The target was the beta domain-containing protein of the bL25 family, a large ribosomal subunit protein, from Chloroflexota. Its site combined a strand running from Val28 to His31, the loop residues Gly26, Gly27 and Asp34, and a helix presenting Arg91, Ile94, Ala95, Ala98, Glu99, Ala101 and Ala102, a stretch named here by position in this sequence: MSMRERLNVKVPLRFVGEAPGVKVEGGVLLHLLDALEIECEAGDIPEYIEVDVSPLTEIDALLHAEDVPLPEKFTLITDPKEGVAKVAATRAEIAEEAEEAAAAAPEEQATQGTQETAGE

The binder was a 71-residue helical minibinder. All the structures and outcomes described here are model predictions, and none has been checked by experiment.

Starting design: SRRERLARIERRAREAGELLARLRVGPAAAMVAAVRLMDADPELGRLSPEDDRFFFQNFNRYYEEARRRRQ

Structure prediction before any mutation:
């Protein structure tokens, strides 16, 4: 009997570091995802995954899910080409990128409740 | 003055960032909401590129701080 069953889990991202594309080039960092889905053993589920944005050195730099370093024990389930973070320069670009990312992600509606009516 | 204008922009960014984090809006959807709020506002809709950057950089900071405090 093994306690090493593998599971798919969504793990929150923690963005760390400073992007030269923001600090030096004057861009704006877009956080396109706030979690990655990975497969790992139940005993290895991390509390969060740190994502270093320092490689984003210029405007239009994009960090993909596959670019996030993961230990060998984790398998990336999220589409490897999915954008995780990007440096944008203009409001129009920000709007376009954010809308595309929101449309591509599974949308979750947390405001719906179950209601029971008496007039049945 | 420029100082007063930047203070107003930062305040608006803080309010939007904290609200969207409290409502559990994800980062991409939160940015869409921020852009739409700016476009609809008479003052925020016509910011210079520099002031746009200032808004978004502060929005991001306050959004992330508020999101972390809830966790």
């Amino acid at each position: 009997m093994s306690m090493r069953e593998r599971l798919n889990v969504k793990v929150p991202l923690r963005f760390v570091g400073e992007a030269p594309g923001v600090k030096v080039e004057g861009g704006v960092l877009l956080h396109l995802l706030d979690a990655l889905e990975i497969e790992c053993e139940a005993g290895d589920i991390p509390e969060y995954i740190e994502v270093d944005v320092s490689p984003l050195t210029e405007i239009d730099a994009l960090l993909h899910a596959e670019d996030v370093p993961l230990p060998e024990k984790f398998t990336l389930i999220t589409d490897p080409k999915e954008g995780v973070a990007k440096v944008a320069a203009t409001r129009a670009e920000i709007a376009e990128e954010a809308e595309e990312a929101a449309a591509a992600a599974p949308e979750e509606q947390a405001t719906q409740g179950t209601q029971e009516t008496a007039g049945e | 003055s420029r100082r007063e204008r930047l203070a107003r922009i930062e305040r608006r960014a803080r309010e939007a960032g904290e609200l969207l984090a409290r409502l559990r809006v994800g980062p991409a959807a939160a940015m869409v909401a921020a852009v739409r709020l700016m476009d609809a506002d008479p003052e925020l809709g016509r910011l210079s590129p520099e002031d746009d950057r200032f808004f978004f950089q502060n929005f991001n900071r306050y959004y992330e701080e508020a999101r972390r405090r809830r966790q």

In the starting model, the binder's second helix lay along the target helix, with Met31, Val32 and Val35 making nonpolar contacts and Arg36 pairing with target Glu99. Its third helix followed the target strand and placed Phe56 against target Val28, Arg91 and Ile94. Binder Asp39 and Asp52 both formed salt bridges with target Arg91. This design was the first running best.

## Mutant 1: A29V+V32I

A29V+V32I was expected to reduce affinity sharply, and the starting design was retained. Both mutations added bulk to the binder's second helix. Val29 only grazed target Ala102, as alanine had, while Ile32 kept the valine's contacts with target Ala98 and Glu99. Binder Ala28 even picked up target Ala98, so the contacts did not explain the loss. Another beta-branched residue may have suited the helix poorly, but the two mutations were not separated.

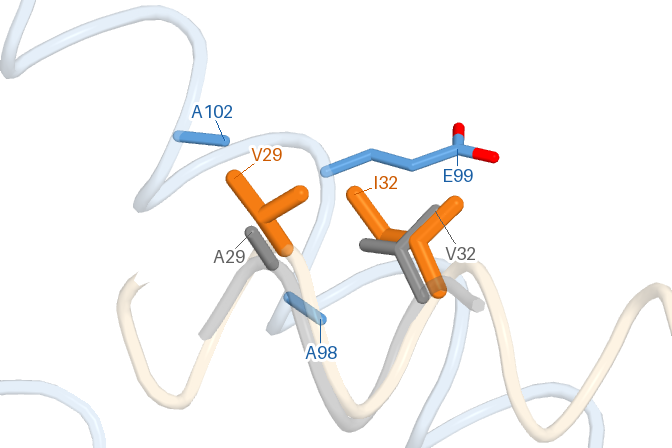
V32I and A29V near target Ala98, Glu99 and Ala102, with old side chains in gray, new ones in orange and target residues in blue. Each close-up shows one of several predicted models, with close polar atoms joined by dashes; the text follows the consensus of the predictions, so the two can differ.

## Mutant 2: V25P

V25P ranked worse than the running best and was set aside. Position 25 lay in the loop leading into the binder's second helix, and neither valine nor proline made steady contact with the target. Elsewhere, binder Ala28 gained target Ala98, and binder Gln57 lost its hydrogen bond to the backbone of target Gly27. Proline restricts the backbone, so its effect may have been relayed through the shape of the loop.

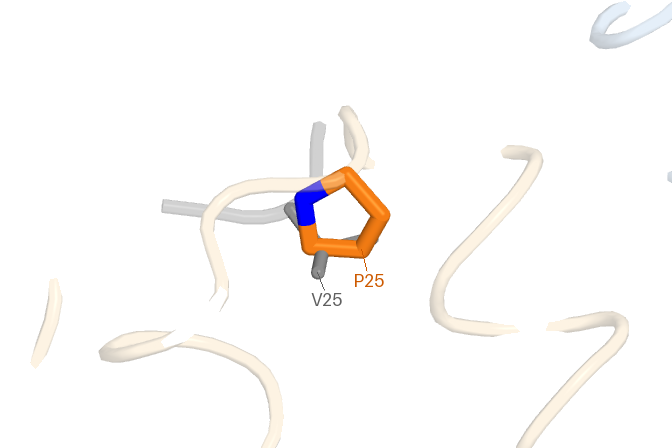
V25P, with no target residue close enough to be drawn.

## Mutant 3: L47E+E64T

L47E+E64T produced a large predicted loss and was dropped. Binder Leu47 had sat in a loop at the fringe of target Arg91, and Glu64, on the third helix, had packed against target His31 and hydrogen-bonded to it. The mutant could not be placed reliably on the target. Charging a leucine that may support the fold, or putting a short, branched threonine in a helix, could each have been responsible.

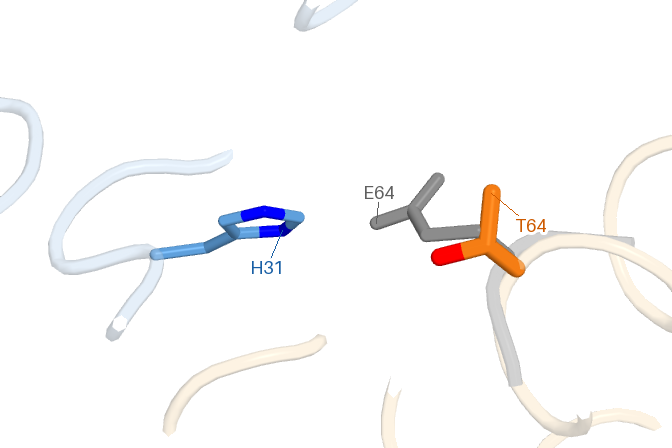
E64T beside target His31.

## Mutant 4: P27Y+V32R

P27Y+V32R outperformed the starting design in silico and became the running best. At the beginning of the binder's second helix, Pro27 had rested on target His31 and Asp34. Tyrosine packed against target Leu30 and His31 and hydrogen-bonded to the backbone of Leu29, using both its ring and its polar character on the strand.

Further along, Arg32 traded the valine's contact with target Ala98 for one with Ala102, and added a salt bridge to its packing on Glu99. Arginine suits such a spot because its aliphatic stem can cover a small nonpolar residue while its tip meets an acid. Binder Met31 lost target Leu30 and binder Val35 lost target Arg91, apparently an affordable price. The gain belonged to the pair.

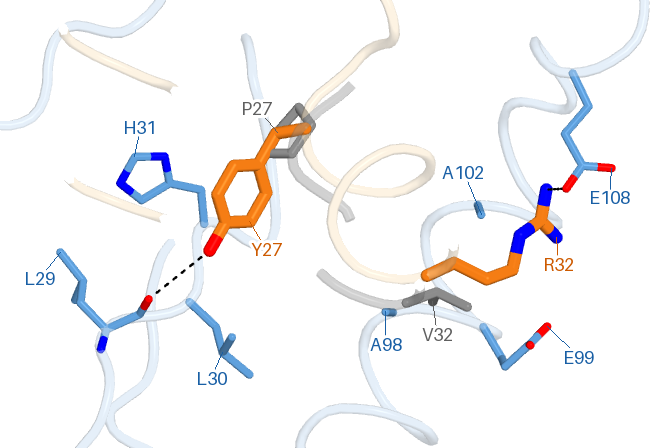
P27Y and V32R with target Leu29, Leu30, His31, Ala98, Glu99 and Ala102.

## Mutant 5: F56D

F56D was computed to be strongly unfavorable, leaving the running best unchanged. The binder's phenylalanine had bridged the target's strand and helix by packing on Val28, Arg91 and Ile94. With aspartate there, no dependable pose emerged. An acid near Arg91 might look attractive, but this position probably needed to cover nonpolar surface, which a short, charged side chain cannot do.

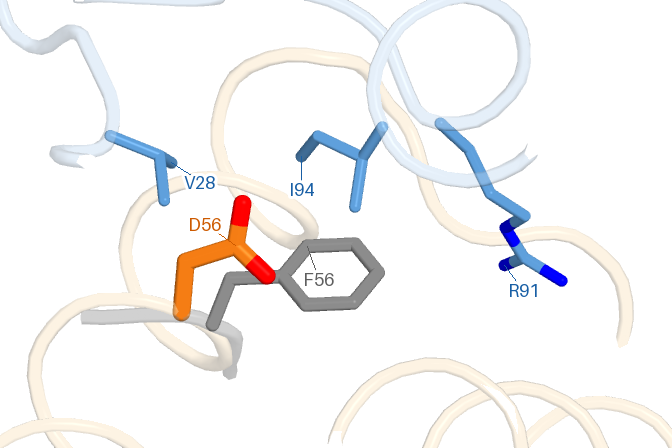
F56D laid onto the earlier pose, with target Val28, Arg91 and Ile94.

## Mutant 6: V25P+E64D

V25P+E64D was expected to enhance affinity, and both mutations were carried forward. Binder Pro25 again made no steady target contact. Asp64, one methylene shorter than glutamate, gave up the hydrogen bond and packing with target His31 and only brushed it. The contacts therefore offered no reason for the gain. V25P alone had ranked worse, but that was before Tyr27 replaced a nearby proline, so the credit could not simply be handed to E64D.

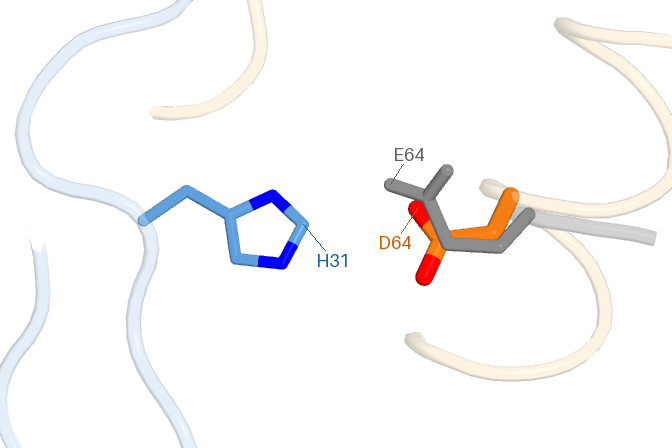
E64D beside target His31.

## Mutant 7: F56N+D64E

F56N+D64E ranked far worse and was discarded. The binder lost its aromatic contact with target Val28, Arg91 and Ile94, and the model no longer settled on a convincing complex. Glutamate at position 64 had been compatible with earlier poses, making F56N the likelier cause. Together with F56D, this suggested that a small polar residue fitted poorly there even without a charge.

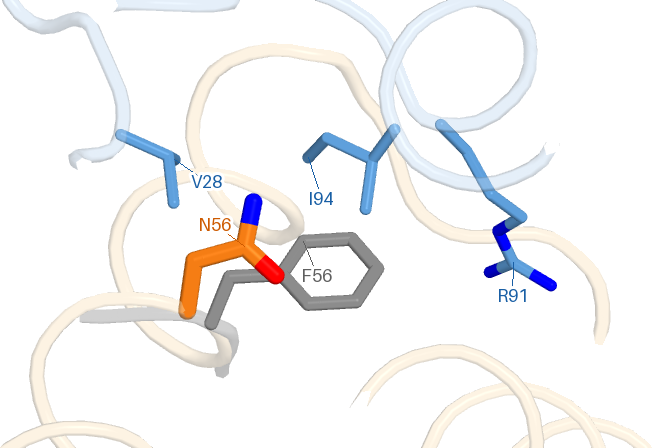
F56N laid onto the earlier pose, with target Val28, Arg91 and Ile94.

## Mutant 8: L23R+Q71L

L23R+Q71L left the predicted affinity essentially unchanged and was not adopted. Position 23 was in the binder's first helix and position 71 at its C terminus. Neither touched the target steadily before or after, which fitted their tolerance of opposite changes in polarity.

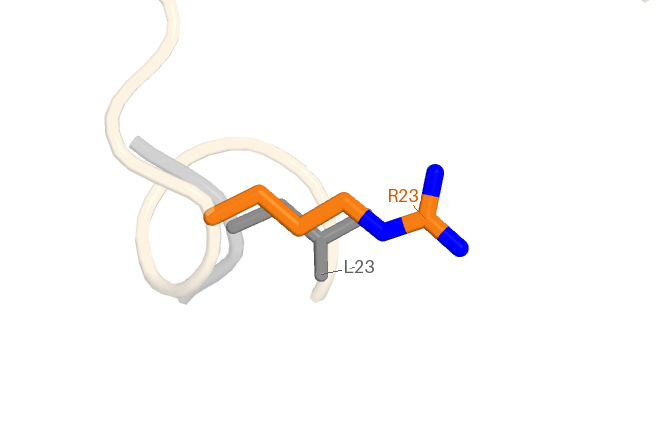
L23R, with no target residue close enough to be drawn.

## Mutant 9: R24A+Y27E

R24A+Y27E badly underperformed in silico, so the running best stood. Binder Arg24 had only skimmed target Ala110 and Thr111, and alanine lost that slight contact. Tyr27 had done much more, engaging target Leu29, Leu30 and His31 and making a backbone hydrogen bond to Asp34. Glu27 held no steady contact, and the pose shifted. Losing the ring while bringing an acid near target Asp34 was the more plausible cause, although Y27E was not tested alone.

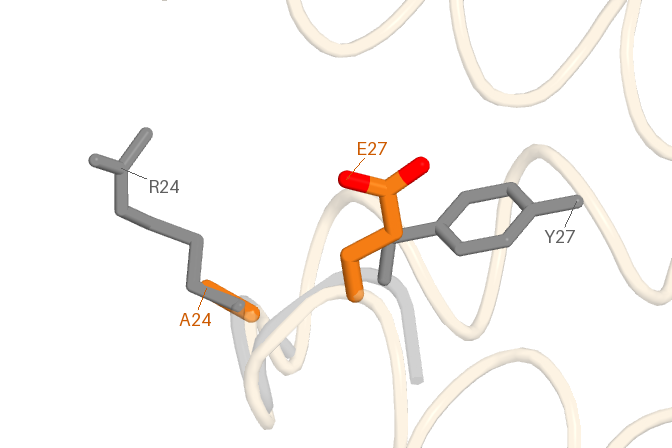
Y27E and R24A with the old binder laid onto the new pose, and no target residue close enough to be drawn.

## Mutant 10: R53Q

R53Q ranked about level with the running best, which was kept. Arg53, on the binder's third helix, had hydrogen-bonded to the backbone of target Gly26 and packed on Val28. Glutamine preserved the hydrogen bond but not the packing. The positive charge thus appeared dispensable at this position.

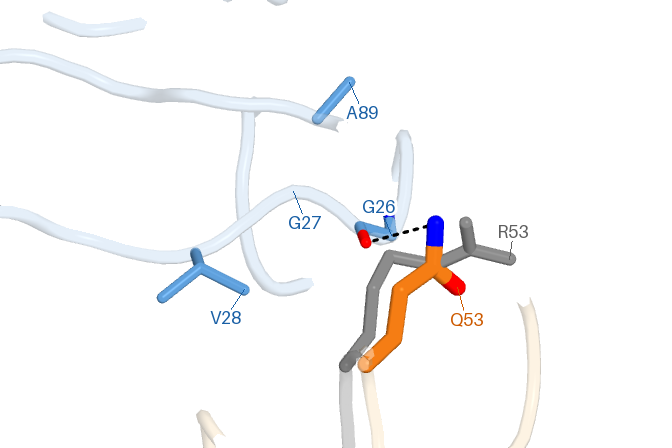
R53Q near target Gly26, Gly27, Val28 and Ala89.

## Mutant 11: D39R+R53M

For D39R+R53M the predicted loss was large, and neither mutation was retained. Binder Asp39 had formed a salt bridge with target Arg91, while Arg53 had contacted target Gly26 and Val28. The mutant had no trustworthy pose from which to read new contacts. Since position 53 had just tolerated losing its charge, suspicion fell mainly on D39R, which would turn an ion pair into a meeting of two positive charges.

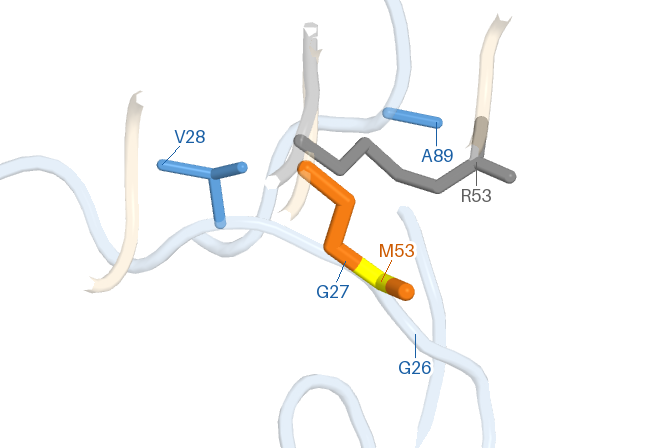
R53M laid onto the earlier pose, with target Gly26, Gly27, Val28 and Ala89.

## Mutant 12: R36A

R36A was computed to be roughly neutral and was not carried forward. It removed the salt bridge from the binder's second helix at position 36 to target Glu99, and alanine made no steady contact in its place. Binder Arg32 also paired with Glu99, which may have made Arg36 redundant. A salt bridge visible in a model need not contribute much.

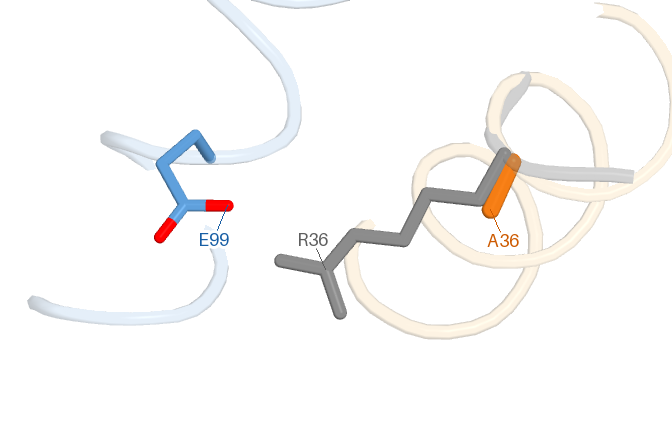
R36A beside target Glu99.

## Mutant 13: P25L+R36E

P25L+R36E was expected to reduce affinity and was rejected. Leu25 gave the binder loop a new contact with target Ala110, whereas Glu36 lost the salt bridge to target Glu99. Merely removing that bridge had been harmless, so the cost more likely came from placing an acid near Glu99, from releasing the proline's restraint on the loop, or from both.

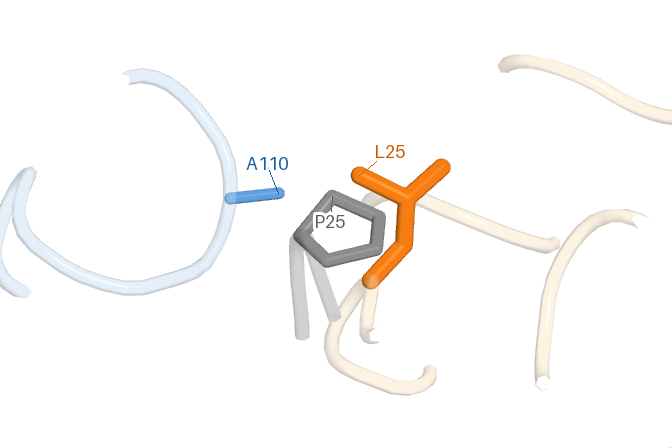
P25L beside target Ala110.

## Mutant 14: F56L+Q57M

F56L+Q57M ranked far below the running best and went no further. Binder Leu56 still packed on target Val28 and Ile94 but no longer reached Arg91. Met57 replaced the glutamine's hydrogen bond to the backbone of target Gly27 with glancing contacts to Val22, Gly27 and Val28. A pose survived here, unlike with the polar replacements at position 56, suggesting that leucine did part of the ring's job. How the loss divided between the two mutations remained unknown.

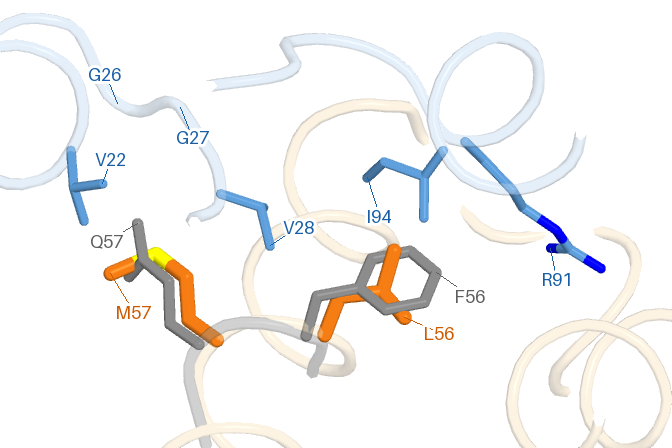
F56L and Q57M with target Val22, Gly26, Gly27, Val28, Arg91 and Ile94.

## Mutant 15: L23Y

L23Y brought neither a predicted gain nor a clear loss, and Leu23 stayed. The pose shifted, but tyrosine on the binder's first helix found no steady target contact, just as leucine and arginine had found none. Aromatic bulk apparently offered little without a surface to rest on.

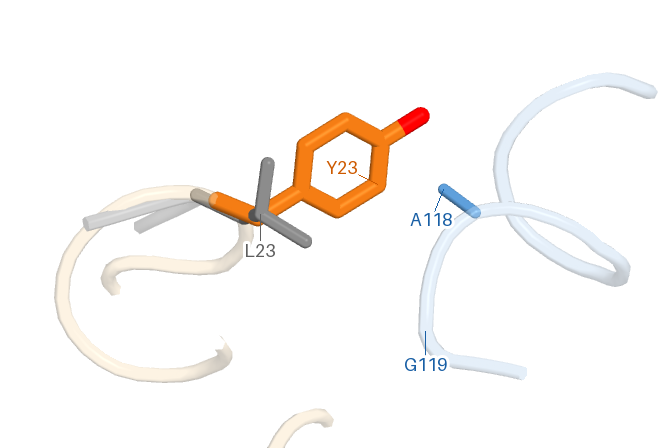
L23Y with the old binder laid onto the new pose, near target Ala118 and Gly119.

## Mutant 16: R24V+G26S

R24V+G26S performed much like the running best in silico and was not taken up. In the binder loop, Val24 lost the arginine's faint contact with target Ala110 and Thr111, and Ser26 grazed target Asp34 as glycine had. That Arg24 could be replaced here strengthened the inference that Y27E had driven the loss in mutant 9.

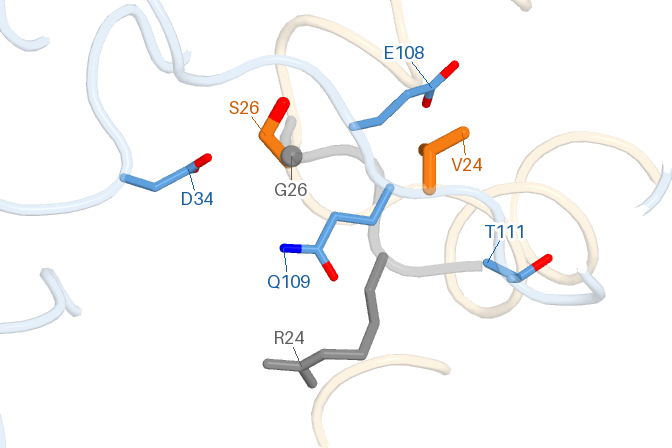
G26S and R24V near target Asp34, Glu108, Gln109 and Thr111.

## Mutant 17: R53L

R53L was computed to be favorable and became the running best. Binder Leu53 gave up the hydrogen bond to the backbone of target Gly26, kept the packing on Val28 and added Ala89. Glutamine had retained that hydrogen bond without any gain, so nonpolar coverage of this patch seemed the more valuable role. As a single mutation, R53L could take the credit itself.

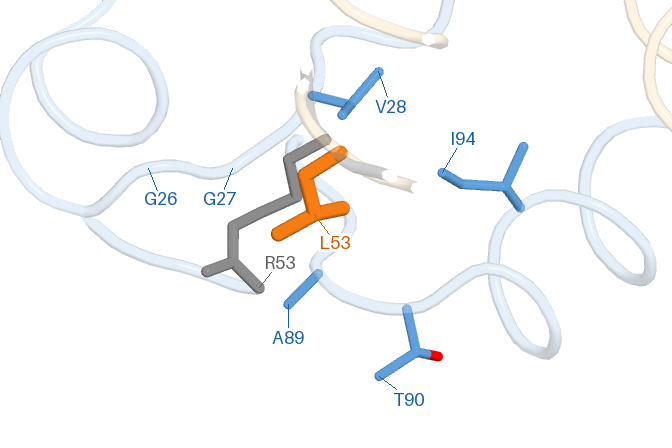
R53L with target Gly26, Gly27, Val28, Ala89, Thr90 and Ile94.

## Mutant 18: M31V+L53N

M31V+L53N gave a steep predicted loss, and Met31 and Leu53 were kept. Binder Met31 had packed on target Ile94 and Ala98, but the shorter valine reached only Ala98. Asn53 still touched target Val28 and hydrogen-bonded to the backbones of Gly26 and Ala89, in place of the leucine's packing on Ala89. Binder Gln57 gained target Val22, while Arg32 lost target Ala102. The new hydrogen bonds evidently did not compensate, probably because both mutations reduced nonpolar coverage.

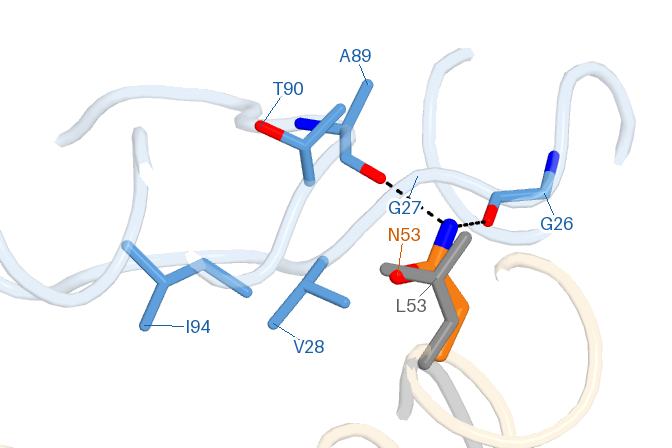
L53N with target Gly26, Gly27, Val28, Ala89, Thr90 and Ile94.

## The final design and the target's preferences

The overall best was mutant 17, carrying V25P+P27Y+V32R+R53L+E64D. It ranked far better than the starting design, and its interface was predicted with confidence.

Final design: SRRERLARIERRAREAGELLARLRPGYAAAMRAAVRLMDADPELGRLSPEDDLFFFQNFNRYYDEARRRRQ

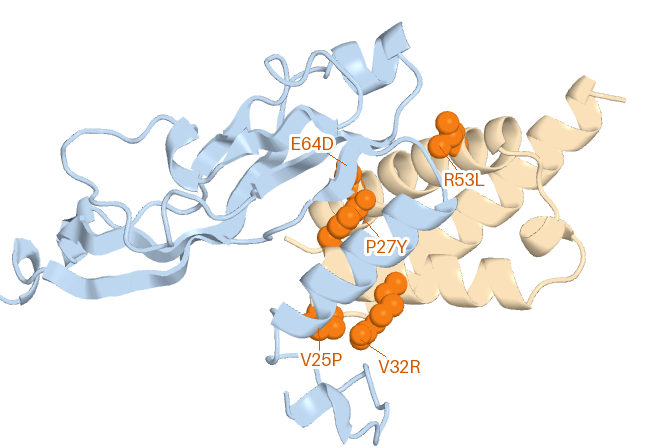
The final complex, with the target in pale blue, the binder in pale orange and side chains that differ from the start as orange spheres.

The predictions favored nonpolar coverage where the target's strand met its helix. Binder Phe56 belonged over target Val28, Arg91 and Ile94, with Leu53 against Val28 and Ala89; single mutations supported both. Evidence from paired mutations also favored a long nonpolar residue such as Met31 over target Ile94 and Ala98, and an aromatic such as Tyr27 against target Leu30 and His31.

Around that core, the models favored complementary charges: binder Asp39 and the unmutated Asp52 at target Arg91, and Arg32 at target Glu99, where Arg36 appeared optional. Binder Gln57 and Asn60 supplied hydrogen bonds to the exposed target backbone at Gly26, Gly27 and Leu29, though neither was mutated alone. Pro25 and Asp64 were favored together for no evident reason, while binder positions 23, 24, 26 and 71 seemed permissive. Binder Arg68 remained near target Arg14, a like-charge pairing that was never explored.

The predictions argued most directly against a small polar residue at binder position 56. With less certainty, they disfavored an acid at 27 or 36, a base at 39, and trading nonpolar packing at 31 and 53 for shorter or more polar side chains.